# Tuning an antibody against a fibronectin type-III domain of usherin

The starting design was an antibody Fv with no reliably predicted position on its target, a fibronectin type-III domain of usherin. Every structure and effect on binding described here is a computed estimate, and none was measured.

Target sequence: PEGNLTLSYIIPIGSDSVTLTWTTLSNQSGPIEKYILSCAPLAGGQPCVSYEGHETSATIWNLVPFAKYDFSVQACTSGGCLHSLPITVTTAQAPPQ

Starting design: VH: EVQLVESGAEVKKPGSSVKVSCKASGDSFSKSYYSWVRQAPGQGLEWMGGIILAFGLINYAQKFQGRVTITADESTSTAYMELSSLRSEDTAVYYCARSRIDEDGNQLIPLGMDVWGQGTTVTVSS VL: QSALTQPASVSGSLGQSVTISCTGSSSDVGYYGLYSWYQQHPGKAPNLMIYDTNRASGVSNRFSGSKSGNTASLTISGLQAEDEADYYCSSFTRDAKLVFGGGTKLTVL

Modelled complex:
């Protein structure tokens, strides 16, 4: 696959979850067979469950509050996968308010 | 000024599909959040789903997951909503509505739906 | 069965103030504390009045939005006949899906 694969997160960031969305590829690299969202704690955090599927958004649950996580996404065709740059997200400290 | 013009009224039989269009003018189309909201006669507003084309977001209300498809065509600045397997309960006015997105780096903040189409009446009867 | 609870109706006399409530939850709808308010006159599309606690462009300063805990409030002061309409709040679930309240019919006496 070709083109820009950019990860964004939608507002606001939860204390134990993050909802992410990513751009669809704009070039003619063939049909996207799947997306793989990877989630890794930077320090002291619990492992998080990755997403794999055909959607362009996902919510990652069961994160530790006030903890830093790296997220990245892959867009895969029959010919391989394109990786996004990672983004770092800090979960909120406590329930909003 | 941003304006949204929807396609004309539709009369449909149960089990069929309807596709409503929403043509935008005066907007940064791909970077705005376009939602579909319906209202059955005498009832309240019901969000069905929405799209931000530039950011790959396509989001559906759980009630409509599997029956609704929302798409957009940047070249014509037109959003579409297709609802399949129609039932009499789907008789409603279908609105498209636009929200601006504040973006800060990788964070997207949807604002309120500040521009609405005129509504498309879909009647499902035999 | 909206997860945002509004009263079915409220009423007020000309010139007085009325407050319409909208209650979500800390666990899902309303989780982020972002509430919007819409006014709808019969036969017309809704109009945005308040997003979060800000008035939308062109909306009279008689309309104000506030929030406390998991409840948002729309206050209309100096009530006028044209304020008679249906009012809907909206907010987001934890997975960023939009939900409308059931609506409140405001009657001006």
């Amino acid at each position: 696959p070709e083109g820009n694969l950019t990860l964004s997160y939608i507002i606001p960031i939860g204390s134990d979850s993050v909802t992410l969305t990513w751009t669809t590829l704009s070039n003619q690299s063939g049909p996207i067979e799947k997306y793989i969202l990877s989630c890794a704690p930077l320090a002291g955090g619990q492992p998080c469950v990755s997403y794999e599927g055909h959607e362009t958004s996902a919510t990652i649950w069961n994160l530790v509050p006030f903890a830093k996580y790296d997220f990245s996404v892959q867009a895969c065709t029959s010919g391989g996968c394109l990786h996004s740059l990672p983004i770092t997200v800090t979960t909120a400290q406590a329930p909003p308010q | 000024e941003v304006q949204l013009v929807e396609s004309g009224a539709e009369v449909k039989k149960p089990g069929s599909s309807v596709k409503v269009s929403c043509k935008a003018s005066g907007d940064s189309f791909s970077k705005s959040y376009y939602s579909w909201v319906r209202q059955a006669p005498g009832q309240g507003l019901e969000w069905m789903g929405g799209i931000i084309l530039a950011f790959g977001l396509i989001n559906y209300a759980q009630k409509f997951q599997g029956r609704v498809t929302i798409t957009a065509d940047e070249s014509t600045s037109t959003a579409y909503m297709e609802l399949s397997s129609l039932r009499s309960e789907d008789t409603a006015v279908y609105y498209c509505a636009r929200s601006r997105i504040d973006e800060d780096g990788n964070q997207l903040i949807p604002l309120g739906m500040d521009v609405w189409g005129q509504g498309t009446t879909v009647t499902v009867s035999s | 069965q909206s997860a945002l609870t509004q009263p079915a109706s409220v009423s007020g006399s000309l010139g007085q103030s009325v407050t319409i409530s909208c209650t979500g939850s800390s666990s899902d709808v309303g989780y982020y504390g972002l509430y919007s308010w819409y006014q709808q006159h019969p036969g017309k599309a809704p109009n945005l009045m308040i997003y979060d606690t800000n008035r939308a462009s062109g909306v009279s300063n008689r309309f104000s939005g506030s929030k406390s805990g998991n409840t948002a409030s729309l206050t209309i002061s100096g009530l006028q006949a044209e304020d008679e309409a249906d009012y809907y709040c909206s907010s987001f679930t934890r997975d960023a899906k939009l939900v409308f309240g059931g609506g409140t019919k405001l009657t001006v006496l």

Binder residues carry the prefix VH or VL, and numbering runs sequentially along each chain rather than following an antibody scheme. Each variant was built on and compared with the incumbent, the best design up to that point.

## 1. VH N106E, VH Q107P and VH P110N

These three CDR-H3 substitutions were predicted to impair engagement with the target. Neither design could be placed reliably, so no contact could explain why.

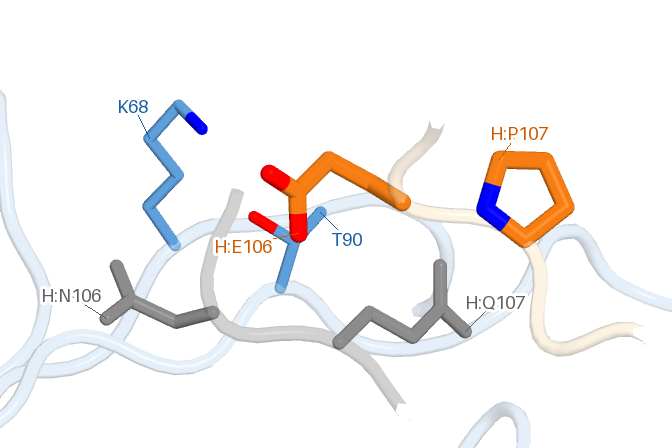
VH N106E and VH Q107P near target K68 and T90, with the old binder laid onto the new pose, old side chains in gray, new ones in orange and target residues in blue. In every panel, a dashed line is a polar contact in that particular model; a bond that most other predictions lack is treated as absent in the text.

## 2. VH N106D, VH P110G and VL Y31S

For this variant, spanning CDR-H3 and CDR-L1, expected binding was weaker than the incumbent's. Trading proline for glycine can loosen a loop, but the pose stayed too uncertain to reveal a cause.

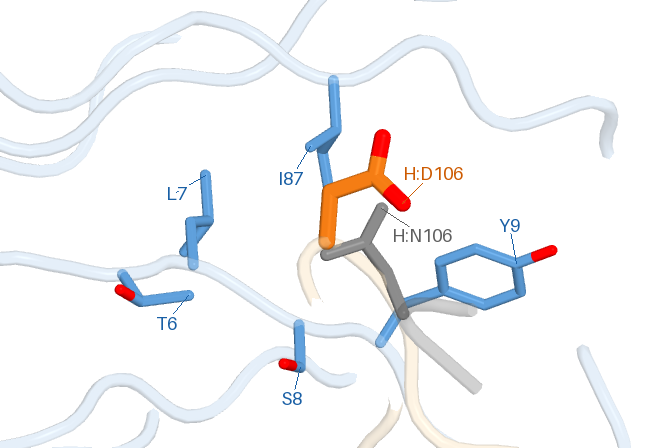
VH N106D beside target L7, S8, Y9 and I87.

## 3. VH N106Q, VH L108K and VL R94N

With these substitutions, predicted affinity fell. CDR-H3 gained a positive charge and CDR-L3 lost one, again with no trustworthy contacts to interpret.

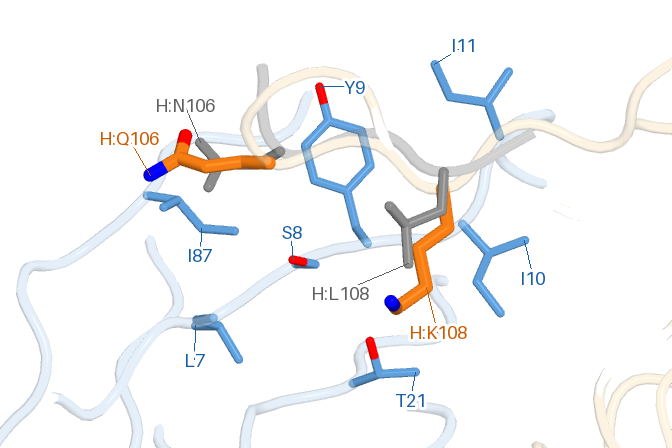
VH L108K and VH N106Q near target Y9, I10, I11 and I87.

## 4. VH P110A

Alanine in place of this CDR-H3 proline was expected to impair engagement. The binder's placement remained unresolved, and the starting design stayed the incumbent.

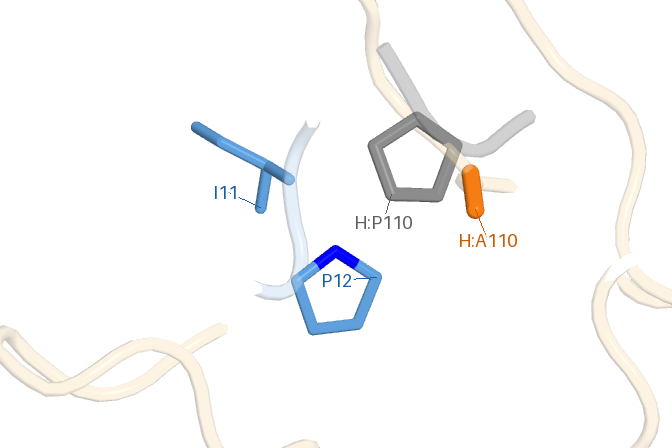
VH P110A near target I11 and P12, with the old binder laid onto the new pose.

## 5. VH L57F

For VH L57F, predicted binding was stronger than the incumbent's. A credible pose emerged, in which this CDR-H2 phenylalanine lay against target I10, T21 and S57, while its backbone hydrogen-bonded to T21. The broad ring plausibly covered these strand residues better than leucine could. The substitution was carried forward.

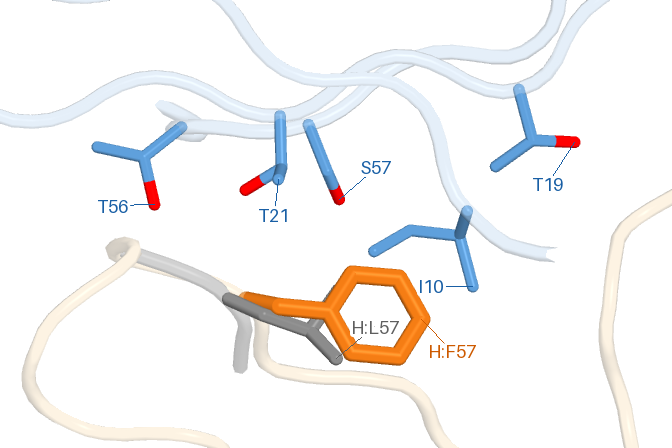
VH L57F with target I10, T21 and S57.

## 6. VL Y32W

With VL Y32W, modelled affinity stayed about where it was. The CDR-L1 tyrosine had rested on target I11 and P12, whereas tryptophan covered P12, I13 and G14 and hydrogen-bonded to that loop's backbone. VL A96 also reached target I10, but VL Y31 lost a hydrogen bond to target D16, perhaps cancelling the gains. Tyrosine stayed.

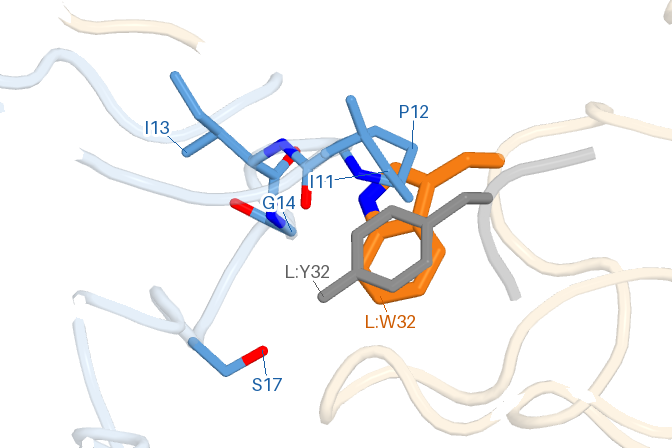
VL Y32W beside target I11, P12, I13 and G14.

## 7. VH N106E

Taking on VH N106E was predicted to impair engagement. Glutamate kept the backbone pairing with target Y9 and the packing against Y9 and I87, but lacked asparagine's hydrogen bond to the target L7 backbone. That missing bond was a likely cause.

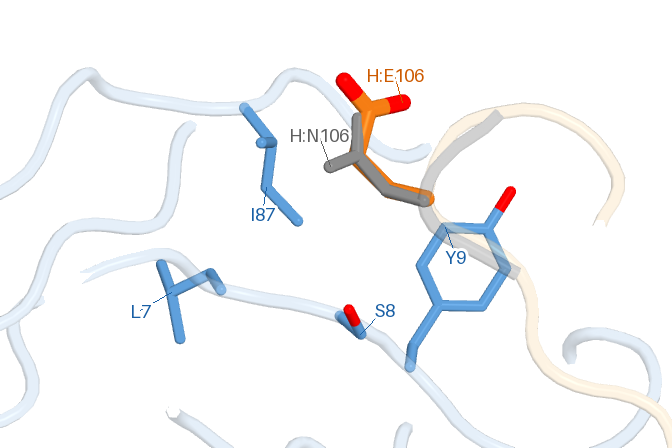
VH N106E with target L7, Y9 and I87.

## 8. VL R94K

For VL R94K, expected binding was on par with the incumbent's. Both residues formed a salt bridge from CDR-L3 to target D16 and leaned on W61, suggesting that either long, positive side chain could fill this role. Arginine was retained.

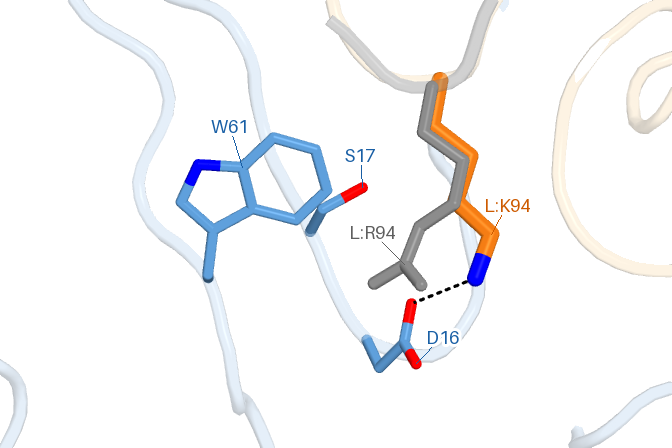
VL R94K near target D16, S17 and W61.

## 9. VH N106T

With VH N106T, computed affinity fell. Threonine held on to target Y9 but lost both the L7 hydrogen bond and the I87 contact. A new contact between VH Q107 and target I11 apparently did not make up for the branched side chain's shorter reach.

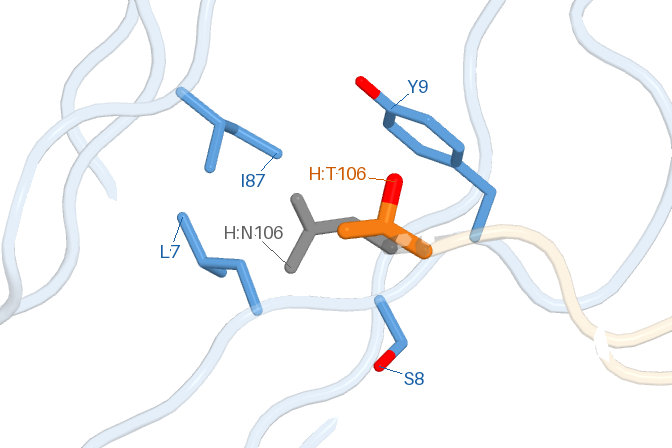
VH N106T beside target L7, Y9 and I87.

## 10. VH I58L, VH N106D and VL Y32W

Together, these substitutions were predicted to enhance engagement, and all three were carried forward. VH I58 had only grazed target S57, whereas the leucine's backbone hydrogen-bonded to it. VH D106 kept the contacts with target Y9 and I87 but gave up the L7 bond. VL W32 left the tyrosine's site on target I11 and P12 for G14, S15, A92 and P95.

Neighbors shifted too. VH Q107 gained a hydrogen bond to target Y9 and packing on I11, and VL Y31 moved from target G14 to P95, while VH F57 lost target S57 and VH I109 lost target P12. No single substitution could take the credit, and the tryptophan alone had been neutral.

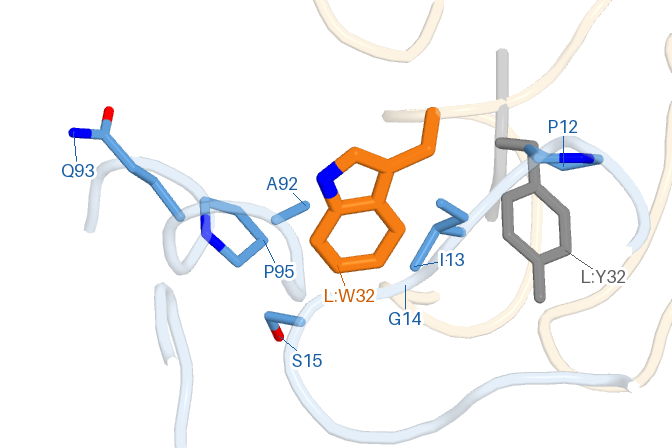
VL Y32W among target P12, G14, S15, A92 and P95.

## 11. VH F55D, VH Q107D and VL R94H

For this variant, expected binding was far weaker than the incumbent's, and the pose became unreliable. Previously, the VH F55 backbone had bonded to target T21 and W22, VH Q107 had engaged target Y9 and I11, and VL R94 had paired with target D16. Placing two carboxylates by uncharged surfaces may have been costly, though the three effects could not be separated.

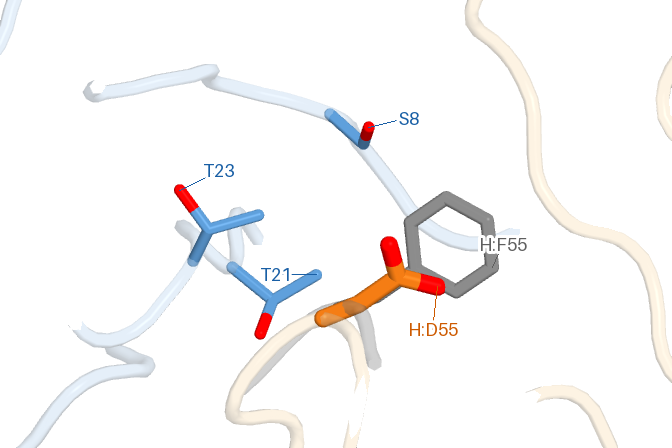
VH F55D near target S8, T21 and T23, with the variant laid onto the earlier design's pose.

## 12. VH D106E

With VH D106E, predicted affinity held steady, and aspartate stayed. Both acids paired with the target Y9 backbone and touched Y9 and I87. Unlike in variant 7, there was no L7 bond left to lose, which may explain why glutamate was now tolerated.

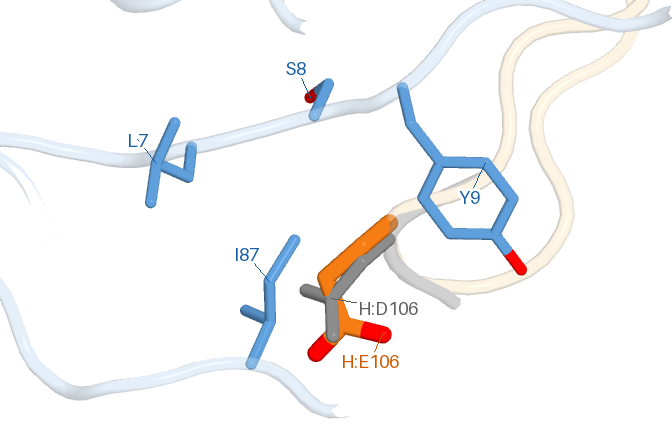
VH D106E with target L7, Y9 and I87.

## 13. VL R94S

VL R94S was expected to enhance engagement, and it entered the incumbent. Serine surrendered arginine's salt bridge to target D16, backbone hydrogen bond to S17 and packing on W61, settling instead against P12 and I13. VL L34 gained target P12 and VL W32 gained target Q93, although VL D95 left target T59 and VL D28 came near the like-charged target D16. A small side chain may have let VL fit this loop closely enough to outweigh those costs.

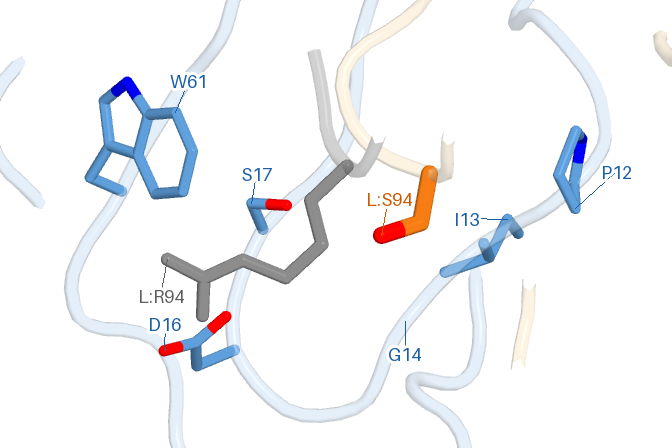
VL R94S amid target P12, I13, D16 and W61.

## 14. VH F55L

For VH F55L, predicted binding was weaker than the incumbent's. The backbone at this position traded its bonds with target T21 and W22 for one to T56, and VH G56 and VH F57 also lost their bonds to target T21. New contacts with target S57 and T19 did not appear to compensate. The ring probably helped hold CDR-H2 in a shape that presented its backbone to target T21.

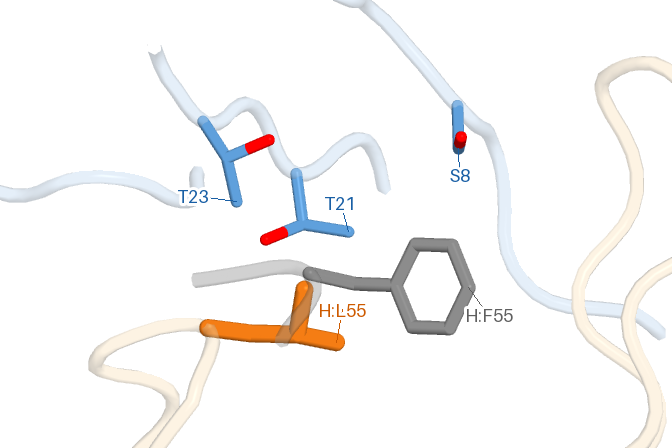
VH F55L near target S8, T21 and T23.

## 15. VH G56H

With VH G56H, modelled affinity was essentially unchanged. Histidine kept glycine's backbone bonds to target T21 and T56 and added packing on T23 and T56. Its CDR-H2 neighbors, however, lost hydrogen bonds to target W22, T21 and S57. The exchange seemed even, and glycine remained.

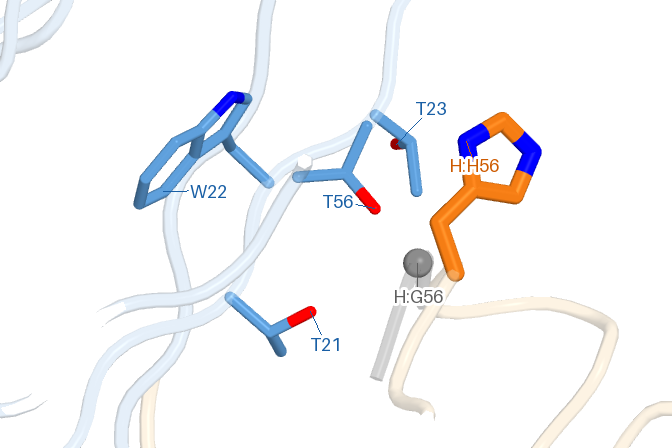
VH G56H beside target T21, W22, T23 and T56.

## 16. VH P110I, VL W32L and VL S94K

This combination was predicted to preserve engagement and was not adopted. VH I110 sat on target I10 as proline had. VL L32 gave up tryptophan's broad patch and merely brushed target P12, while VL K94 restored the salt bridge to target D16 and the contacts with S17 and W61. Gains and losses may have offset one another.

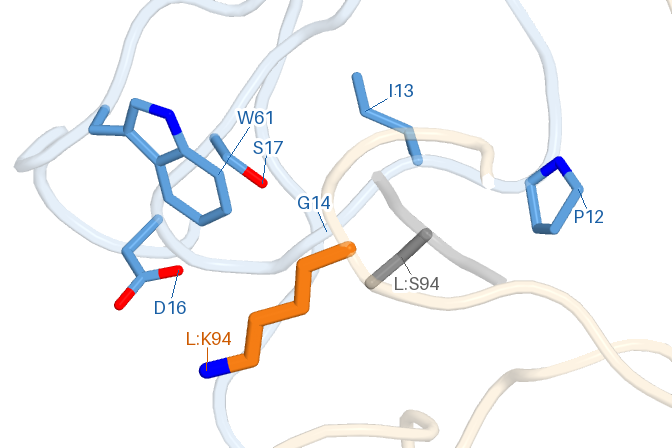
VL S94K with target P12, I13, D16, S17 and W61.

## 17. VL W32H

For VL W32H, expected binding was on par with the incumbent's. The smaller ring kept target G14 but lost A92, Q93 and P95, suggesting that those outer contacts contributed little. Tryptophan stayed.

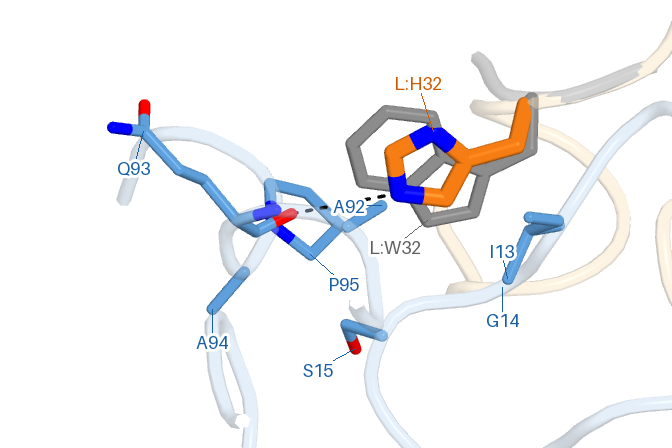
VL W32H near target G14, A92, Q93 and P95.

## What the predictions favored

The best design came from variant 13 and carried VH L57F, VH I58L, VH N106D, VL Y32W and VL R94S. Its predicted binding was far better than the starting design's, with a confidently modelled interface.

Final design: VH: EVQLVESGAEVKKPGSSVKVSCKASGDSFSKSYYSWVRQAPGQGLEWMGGIILAFGFLNYAQKFQGRVTITADESTSTAYMELSSLRSEDTAVYYCARSRIDEDGDQLIPLGMDVWGQGTTVTVSS VL: QSALTQPASVSGSLGQSVTISCTGSSSDVGYWGLYSWYQQHPGKAPNLMIYDTNRASGVSNRFSGSKSGNTASLTISGLQAEDEADYYCSSFTSDAKLVFGGGTKLTVL

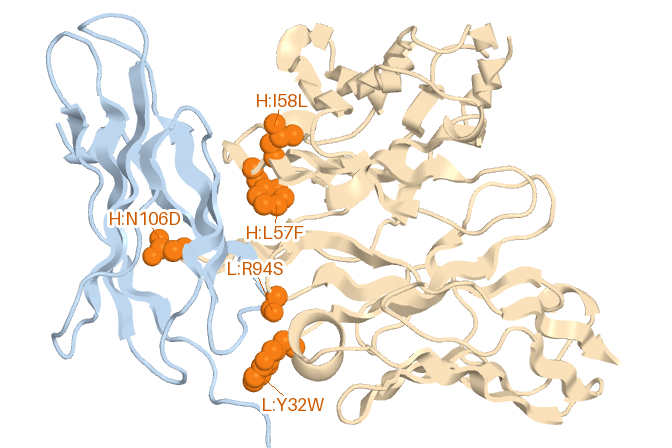
The whole final complex, with the target in pale blue, the binder in pale orange and side chains that differ from the start as orange spheres.

The predictions favored backbone hydrogen bonds surrounded by nonpolar packing. In CDR-H3, VH D106 and VH L108 paired with the target strand at Y9 and I11, while VH L108, VH I109, VH P110 and VL F92 covered target I10 and I11. At VH 106, asparagine, which reached the target L7 backbone, outranked glutamate and threonine; aspartate advanced only as part of a combination.

In CDR-H2, phenylalanine was preferred to leucine at both VH 55 and VH 57, apparently to cover target I10 and keep the loop's backbone on T21. On the VL side, a small serine at 94 against target P12 and I13 outranked a salt-bridging arginine, while VL 32 accepted several different rings.

The changes to avoid were those that pulled CDR-H2 off target T21 and, more tentatively, aspartates at VH 55 and VH 107, which were tried only together with VL R94H. Extra contacts at the rim, by themselves, brought little predicted benefit.